User: The target is a deazaflavin-dependent nitroreductase from Streptomyces.

Target sequence: MAGVLRRDLLLTTRGRKSGLLRRAALAYVRDEDAYVLTASNAGADRHPVWYLNMLATPEVTLQVGAATFPATARPATEAESARLWPEVVAAMPSYAAYRTATTREIPLVLVTPTGRAS

Starting minibinder: MTIEELKAKFPDVDINIFKYDDSGRYDVAAWMKDKHGDPVGYVIDGEKMTIEEMEQAIDDFYKEVEEQ

Structure prediction before any mutation:
Amino acid sequence: MAGVLRRDLLLTTRGRKSGLLRRAALAYVRDEDAYVLTASNAGADRHPVWYLNMLATPEVTLQVGAATFPATARPATEAESARLWPEVVAAMPSYAAYRTATTREIPLVLVTPTGRAS
Amino acid sequence: MTIEELKAKFPDVDINIFKYDDSGRYDVAAWMKDKHGDPVGYVIDGEKMTIEEMEQAIDDFYKEVEEQ
């Protein structure tokens, strides 16, 4: 849908072994105070690295436009995923296609700000 | 170039390619380890790249990982 502006953010996580900061550009939708991310990895059978990093260290940083702020990340519950998935696909139809390409359950992730934007 | 040739160009990078149709455009996810043994990844969902665009994106990713 060429006329709809895709909304992306920059997620910073910590590498699981190195502790180095790692950045990912991700599409998102909003759910109240949370930013909803999709751990699609383009339909690959492997979870994206950012997802595994945030599981190990849920304290992350978001950059949305010019604003950068601390946040905490967690996987969506099954009920939250069922509710949010249609909204995620409406915003990014590719996610429905990706789901057919893998047997992996594609997680949704809720990322909630914990501090002030800088 | 072919997808097999693309993957062969980057033997240290695990490349997963998603094909929508016969358009010649794909989405790509890439995975490698940096010099510390830390997994690092590249993906931008829905980018719909030609093979040549994927080659450039993976080369850029590889160079960024090496610079860290």

What is the site like?

Model: It includes a basic patch around target R16, K17 and R22, a loop from S40 to R46, and a helical surface from S94 to A101. The binder meets it with three strands and their loops. All structures here are computer models, and every effect on binding is predicted from them, not measured.

User: Each round mutates the working design, the best binder so far. What happens with D27V and D45W?

Model: The pair ranks far lower. Binder D27 and D45 both lie against target Y98, with D27 hydrogen-bonding to it and D45 to S40, Y95 and the A42 backbone. The variant has no reliable placement, plausibly because both carboxylates are gone.

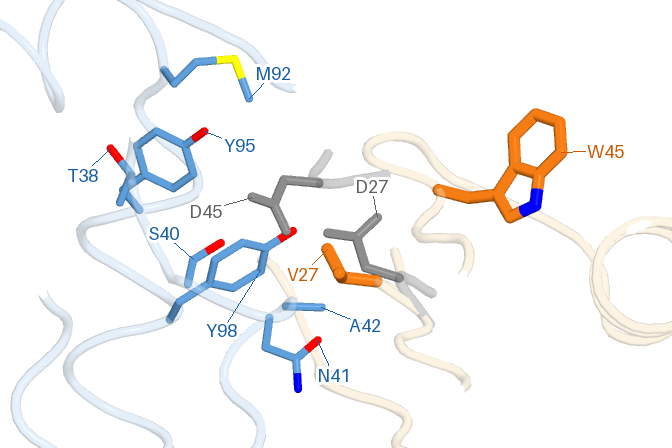
D27V and D45W near target S40, Y95 and Y98, overlaid on the earlier pose, with old side chains gray, new ones orange and target residues blue. Here and below, any dashes link polar atoms that lie close in one sampled model; only those that persist from model to model count as bonds in the text.

User: And I44S?

Model: A large predicted loss. Binder loop residue I44 only grazes target R6, so its contacts don't explain why serine leaves the docking uncertain.

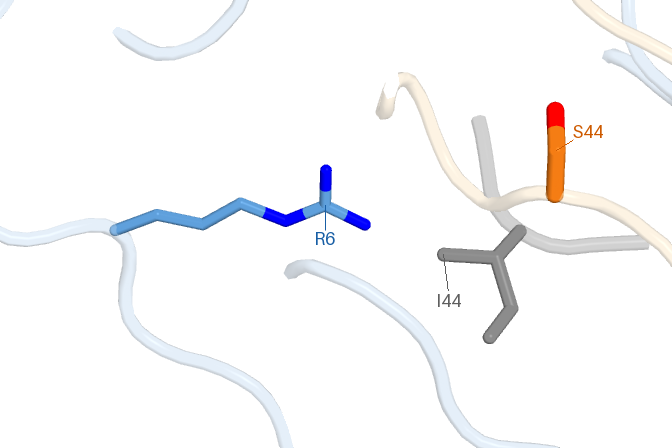
I44S beside target R6, overlaid on the earlier pose.

User: How about N16I with D27L?

Model: This ranks much lower. Binder N16, on the first strand, rests against target A44, while binder D27, on the second, hydrogen-bonds to target Y98. No dependable complex emerges with the hydrophobic replacements, and either could be responsible.

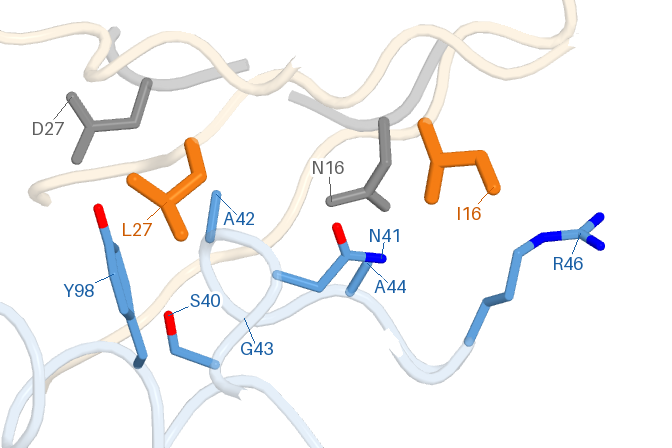
N16I and D27L near target A44 and Y98, overlaid on the earlier pose.

User: What do F18L, D34A and D45L do together?

Model: They bring a large predicted loss. The binder gives up F18's ring against the target helix, D34's salt bridge to target R22, and D45's side-chain hydrogen bonds. The variant cannot be placed reliably, and the effects cannot be separated.

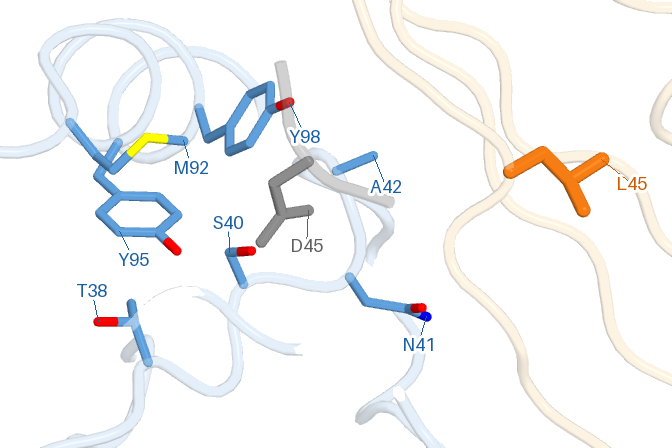
D45L among target S40, Y95 and Y98, overlaid on the earlier pose.

User: Y20S with D45M?

Model: The variant ranks far lower, with no trustworthy placement. Binder Y20 leans on target S94 and hydrogen-bonds to it. Serine may be too short for that, and methionine cannot reproduce binder D45's polar network.

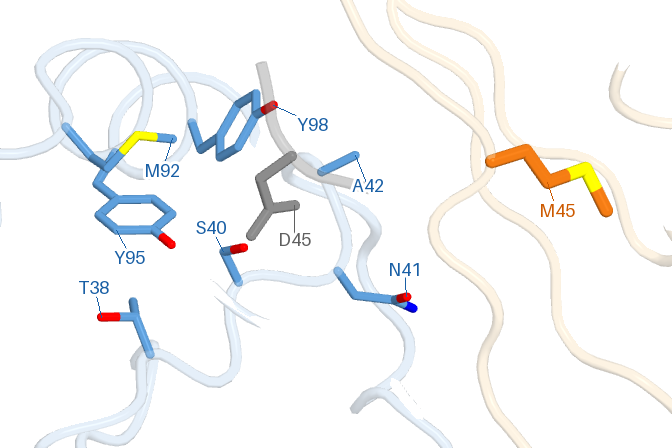
D45M among target S40, Y95 and Y98, overlaid on the earlier pose.

User: What about N16T and F18M?

Model: The predicted loss is large. These first-strand positions normally touch target A44 and the helix at A97, Y98 and A101, respectively. Losing the flat ring may matter, but the new arrangement is too uncertain to tell.

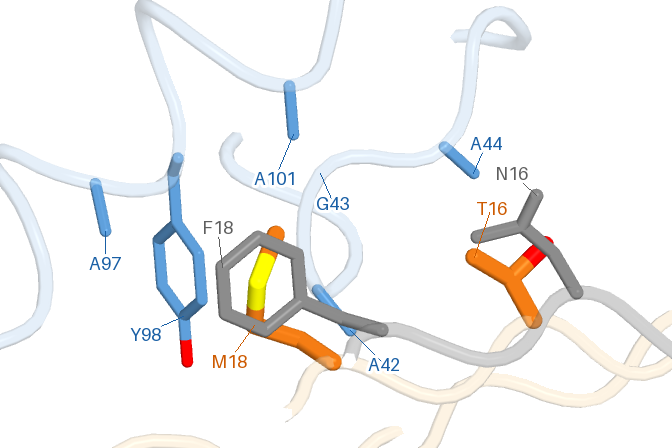
N16T and F18M near target A44, A97, Y98 and A101.

User: And D22N, V28L and V43S?

Model: This combination ranks higher and becomes the working design. In a binder loop, V43 sits against target N41 and A42; serine keeps the N41 contact and adds a hydrogen bond to it. Binder position 28 brushes target A42 either way, and binder position 22 makes no lasting contact. A hydroxyl plausibly suits the target's amide, though no mutation is isolated.

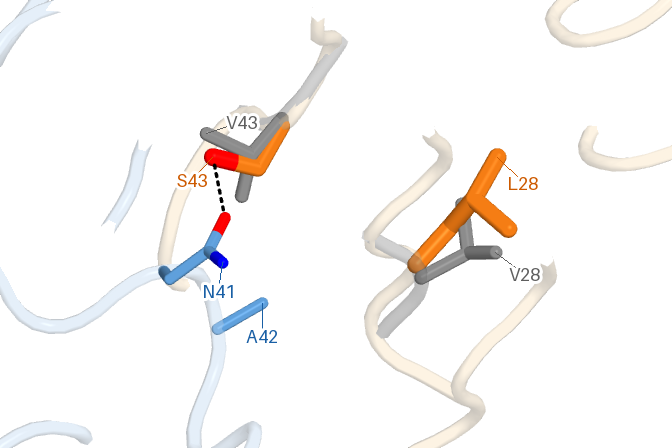
V43S and V28L beside target N41 and A42.

User: How does N16Q fare?

Model: Far lower in rank. Glutamine retains little of asparagine's contact with target A44, and binder F18 moves from the target helix to loop residues A42, G43 and A44. An extra methylene seems enough to upset the fit.

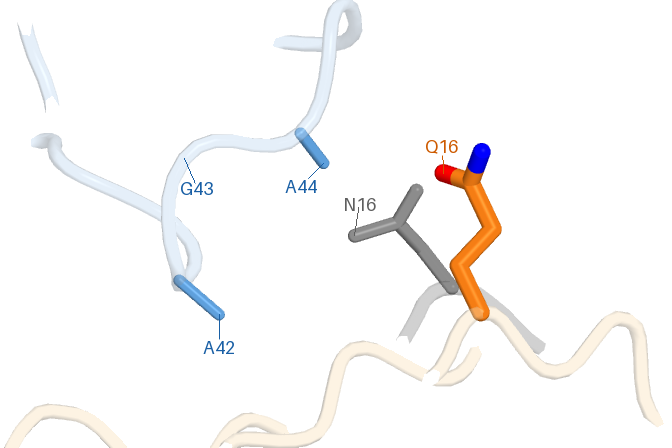
N16Q beside target A42, G43 and A44.

User: And N16M?

Model: It gives a large predicted loss. The fit against target A44 gives way to uncertain docking, suggesting that this spot prefers asparagine's short amide.

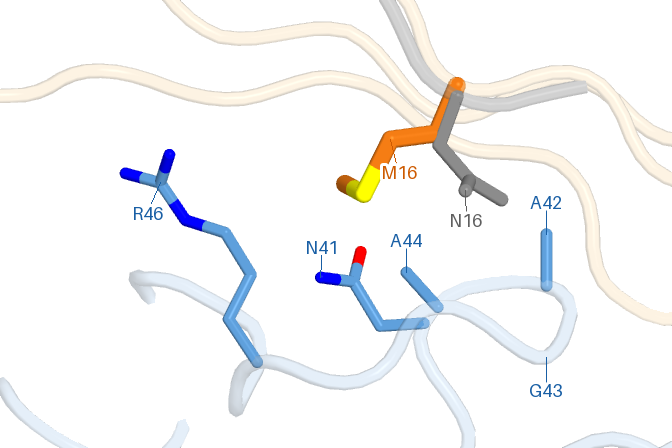
N16M near target A42 and A44, overlaid on the earlier pose.

User: What does A29W do?

Model: It ranks much lower. Binder A29, on the second strand, tucks against target N41. Tryptophan probably lacks room there, and no credible placement results.

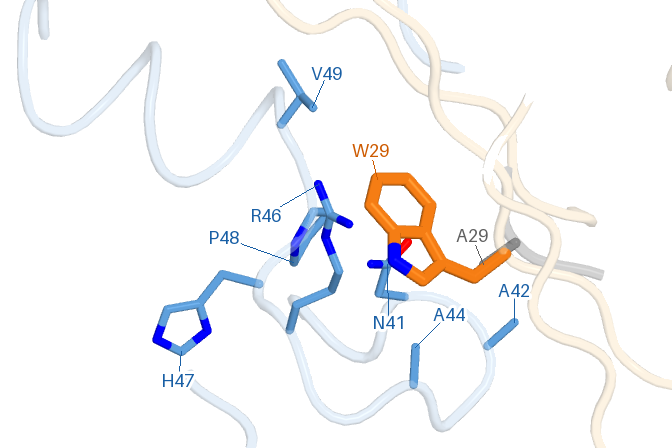
A29W near target N41 and R46, overlaid on the earlier pose.

User: Q68I?

Model: That ranks lower. At the binder's C-terminus, isoleucine lies against target R22, which glutamine only skims in the working design, and binder H36 gains contact with target L20. These added contacts don't explain the loss.

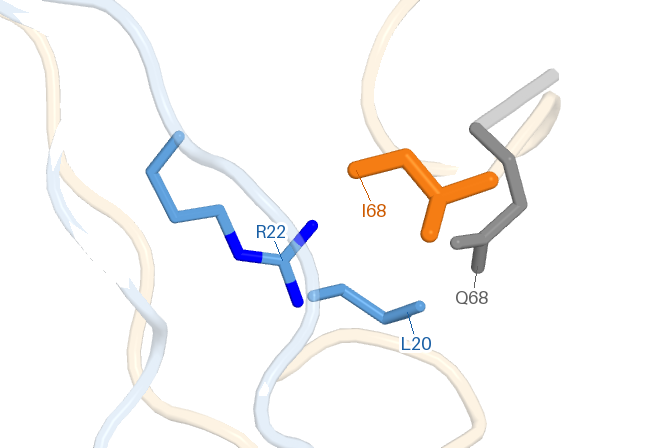
Q68I beside target L20 and R22.

User: What comes of D38V?

Model: A predicted loss. Binder D38, on the third strand, forms a salt bridge with target R22 and hydrogen-bonds to target S18 and the K17 backbone. Valine's side chain can do neither, which may be why the binder sits differently, with V38 just reaching target Q63.

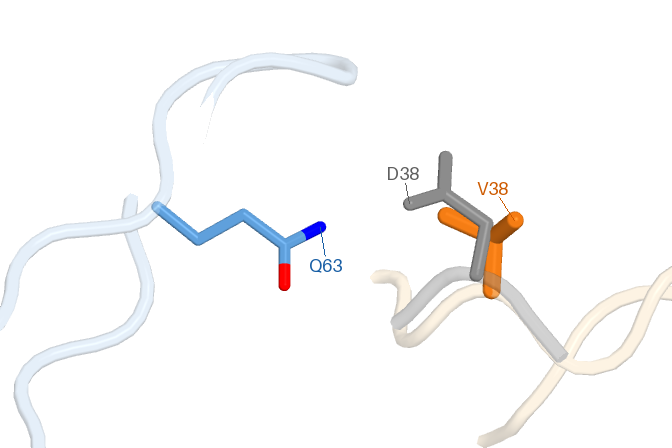
D38V near target Q63, with the old binder overlaid on the new pose.

User: How about P39T and M49L?

Model: They give a predicted gain, and both carry forward. Binder P39 rests on target K17, whereas threonine lightly meets target R16 and V49. Binder H36 now contacts target S18 and L20, and binder D38 trades packing against S18 for a hydrogen bond to its backbone. Removing proline may let the third strand settle, but M49L could contribute despite lacking persistent target contact.

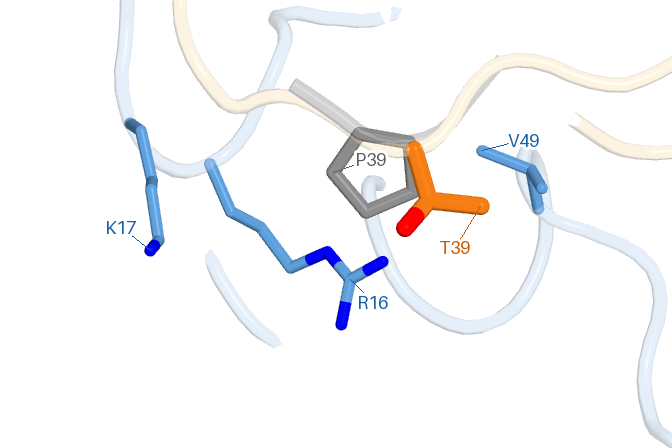
P39T near target R16, K17 and V49.

User: What does N16Q do in this working design?

Model: It ranks far lower here too. The residue leaves target A44 and ends up faintly touching target A25, reinforcing the inference that length matters.

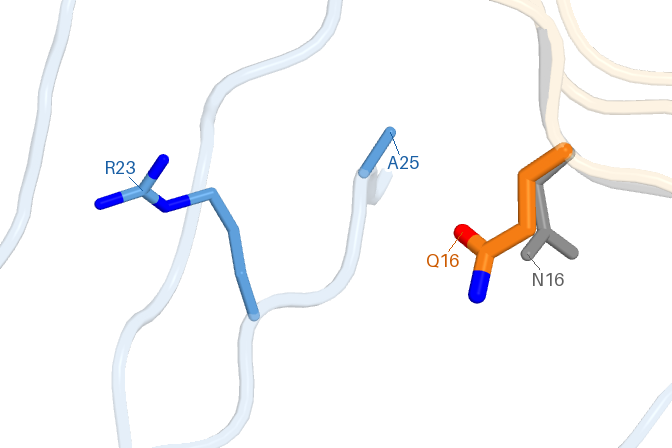
N16Q near target R23 and A25, with the old binder overlaid on the new pose.

User: And Y20T with S43Q?

Model: A large predicted loss follows. Threonine loses tyrosine's hydrogen bond to target S94 and most of its helix contact. Glutamine hydrogen-bonds to target S40 instead of N41. Binder N16 gains a bond to the target's A42 backbone, but binder D45 loses its own, and binder D45 and G46 lose contacts with target Y98. Either mutation might unsettle that binder loop.

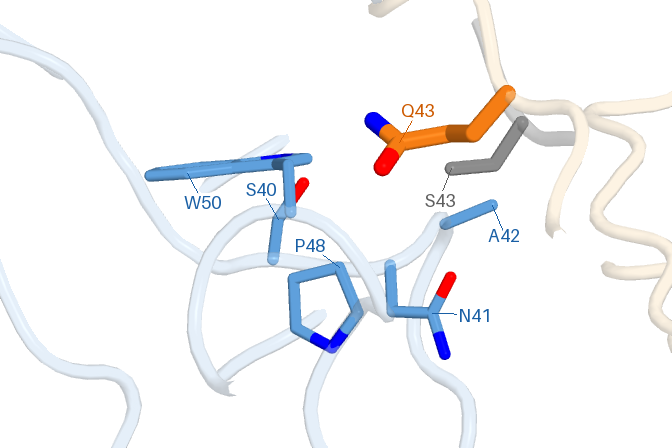
S43Q near target S40, N41 and A42.

User: G46L?

Model: Leucine ranks much lower, without a reliable placement. Binder G46 hydrogen-bonds through its backbone to target Y98, and a side chain may crowd this spot or distort the loop.

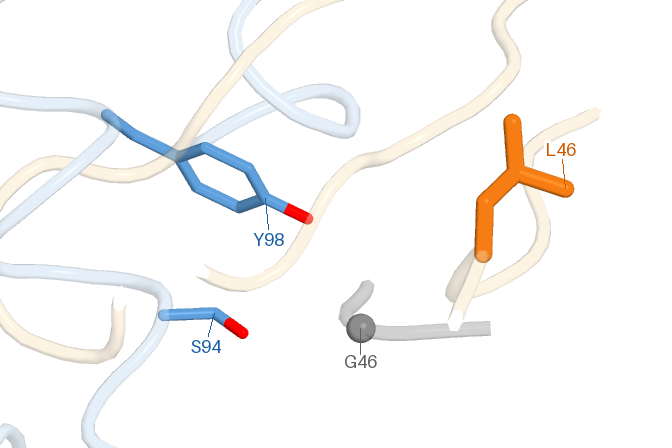
G46L near target S94 and Y98, overlaid on the earlier pose.

User: What about T39E?

Model: It ranks higher and joins the working design. Where threonine makes only glancing contact, glutamate forms salt bridges with target R16 and R46 and lies against V49. Binder N16 gains a hydrogen bond to the target's A42 backbone, although binder D14 loses its bridge to target R46 and binder S43 lets go of target N41. An acid reaching both arginines appears to outweigh those losses.

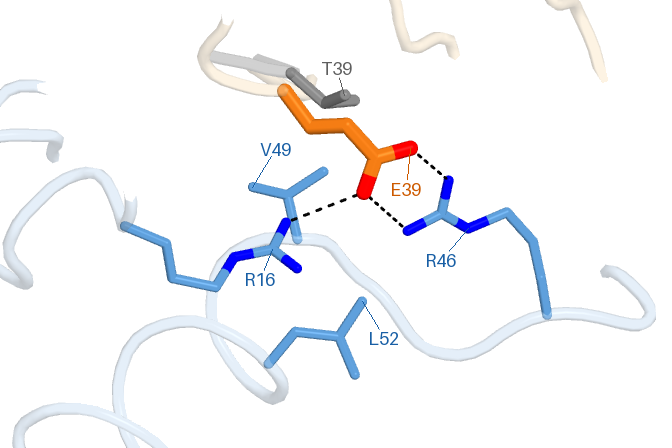
T39E among target R16, R46, V49 and L52.

User: And E39K with D45I?

Model: The predicted loss is large, and the docking becomes uncertain. Lysine would bring positive charge to target R16 and R46, while isoleucine cannot keep the hydrogen bonds to target S40 and Y95. Both plausibly hurt.

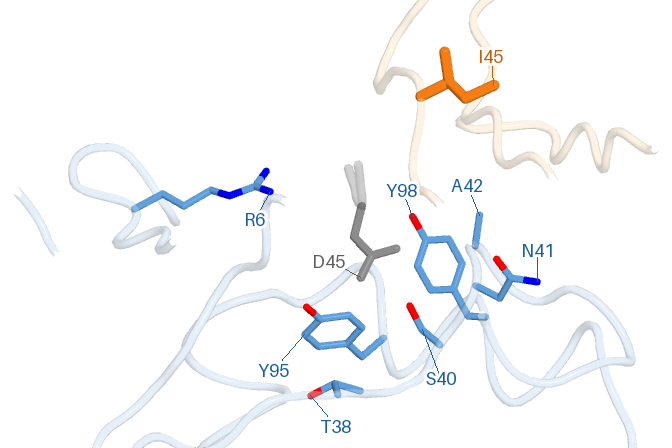
D45I among target S40, Y95 and Y98, overlaid on the earlier pose.

User: Which design ranks highest overall?

Model: The one carrying D22N, V28L, P39E, V43S and M49L. It ranks far higher than the start, and its interface is predicted with confidence.

Its sequence: MTIEELKAKFPDVDINIFKYDNSGRYDLAAWMKDKHGDEVGYSIDGEKLTIEEMEQAIDDFYKEVEEQ

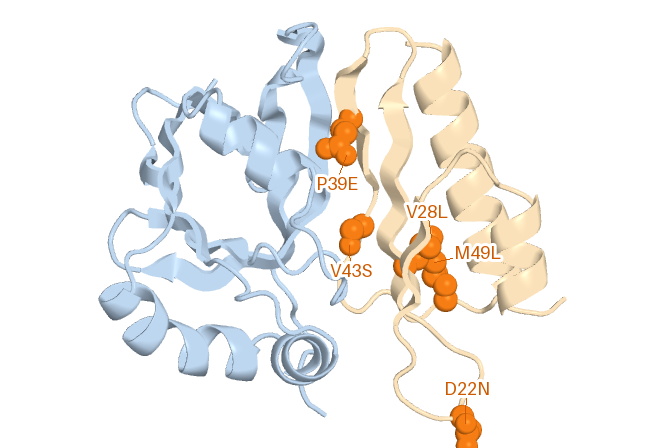
The final complex, with the target pale blue, the binder pale orange and side chains that differ from the start as orange spheres.

User: What does this target want from a binder?

Model: The predictions favor acids facing its arginines: binder D38 at target R22 and the nearby backbone, and binder E39 at target R16 and R46. Single mutations support both. They also favor compact binder residues where the fit looks close: N16 against target A44, A29 against N41, and G46 beside Y98.

At the target helix, the favored design keeps aromatic F18 and Y20 and hydrogen-bonding D27 and D45, while its D34 also pairs with target R22. These change only in combination, so their individual importance is less certain.

The predictions argue against enlarging binder positions 16, 29 or 46, making the interface aspartates hydrophobic, or replacing binder I44 with serine, however little it touches the target.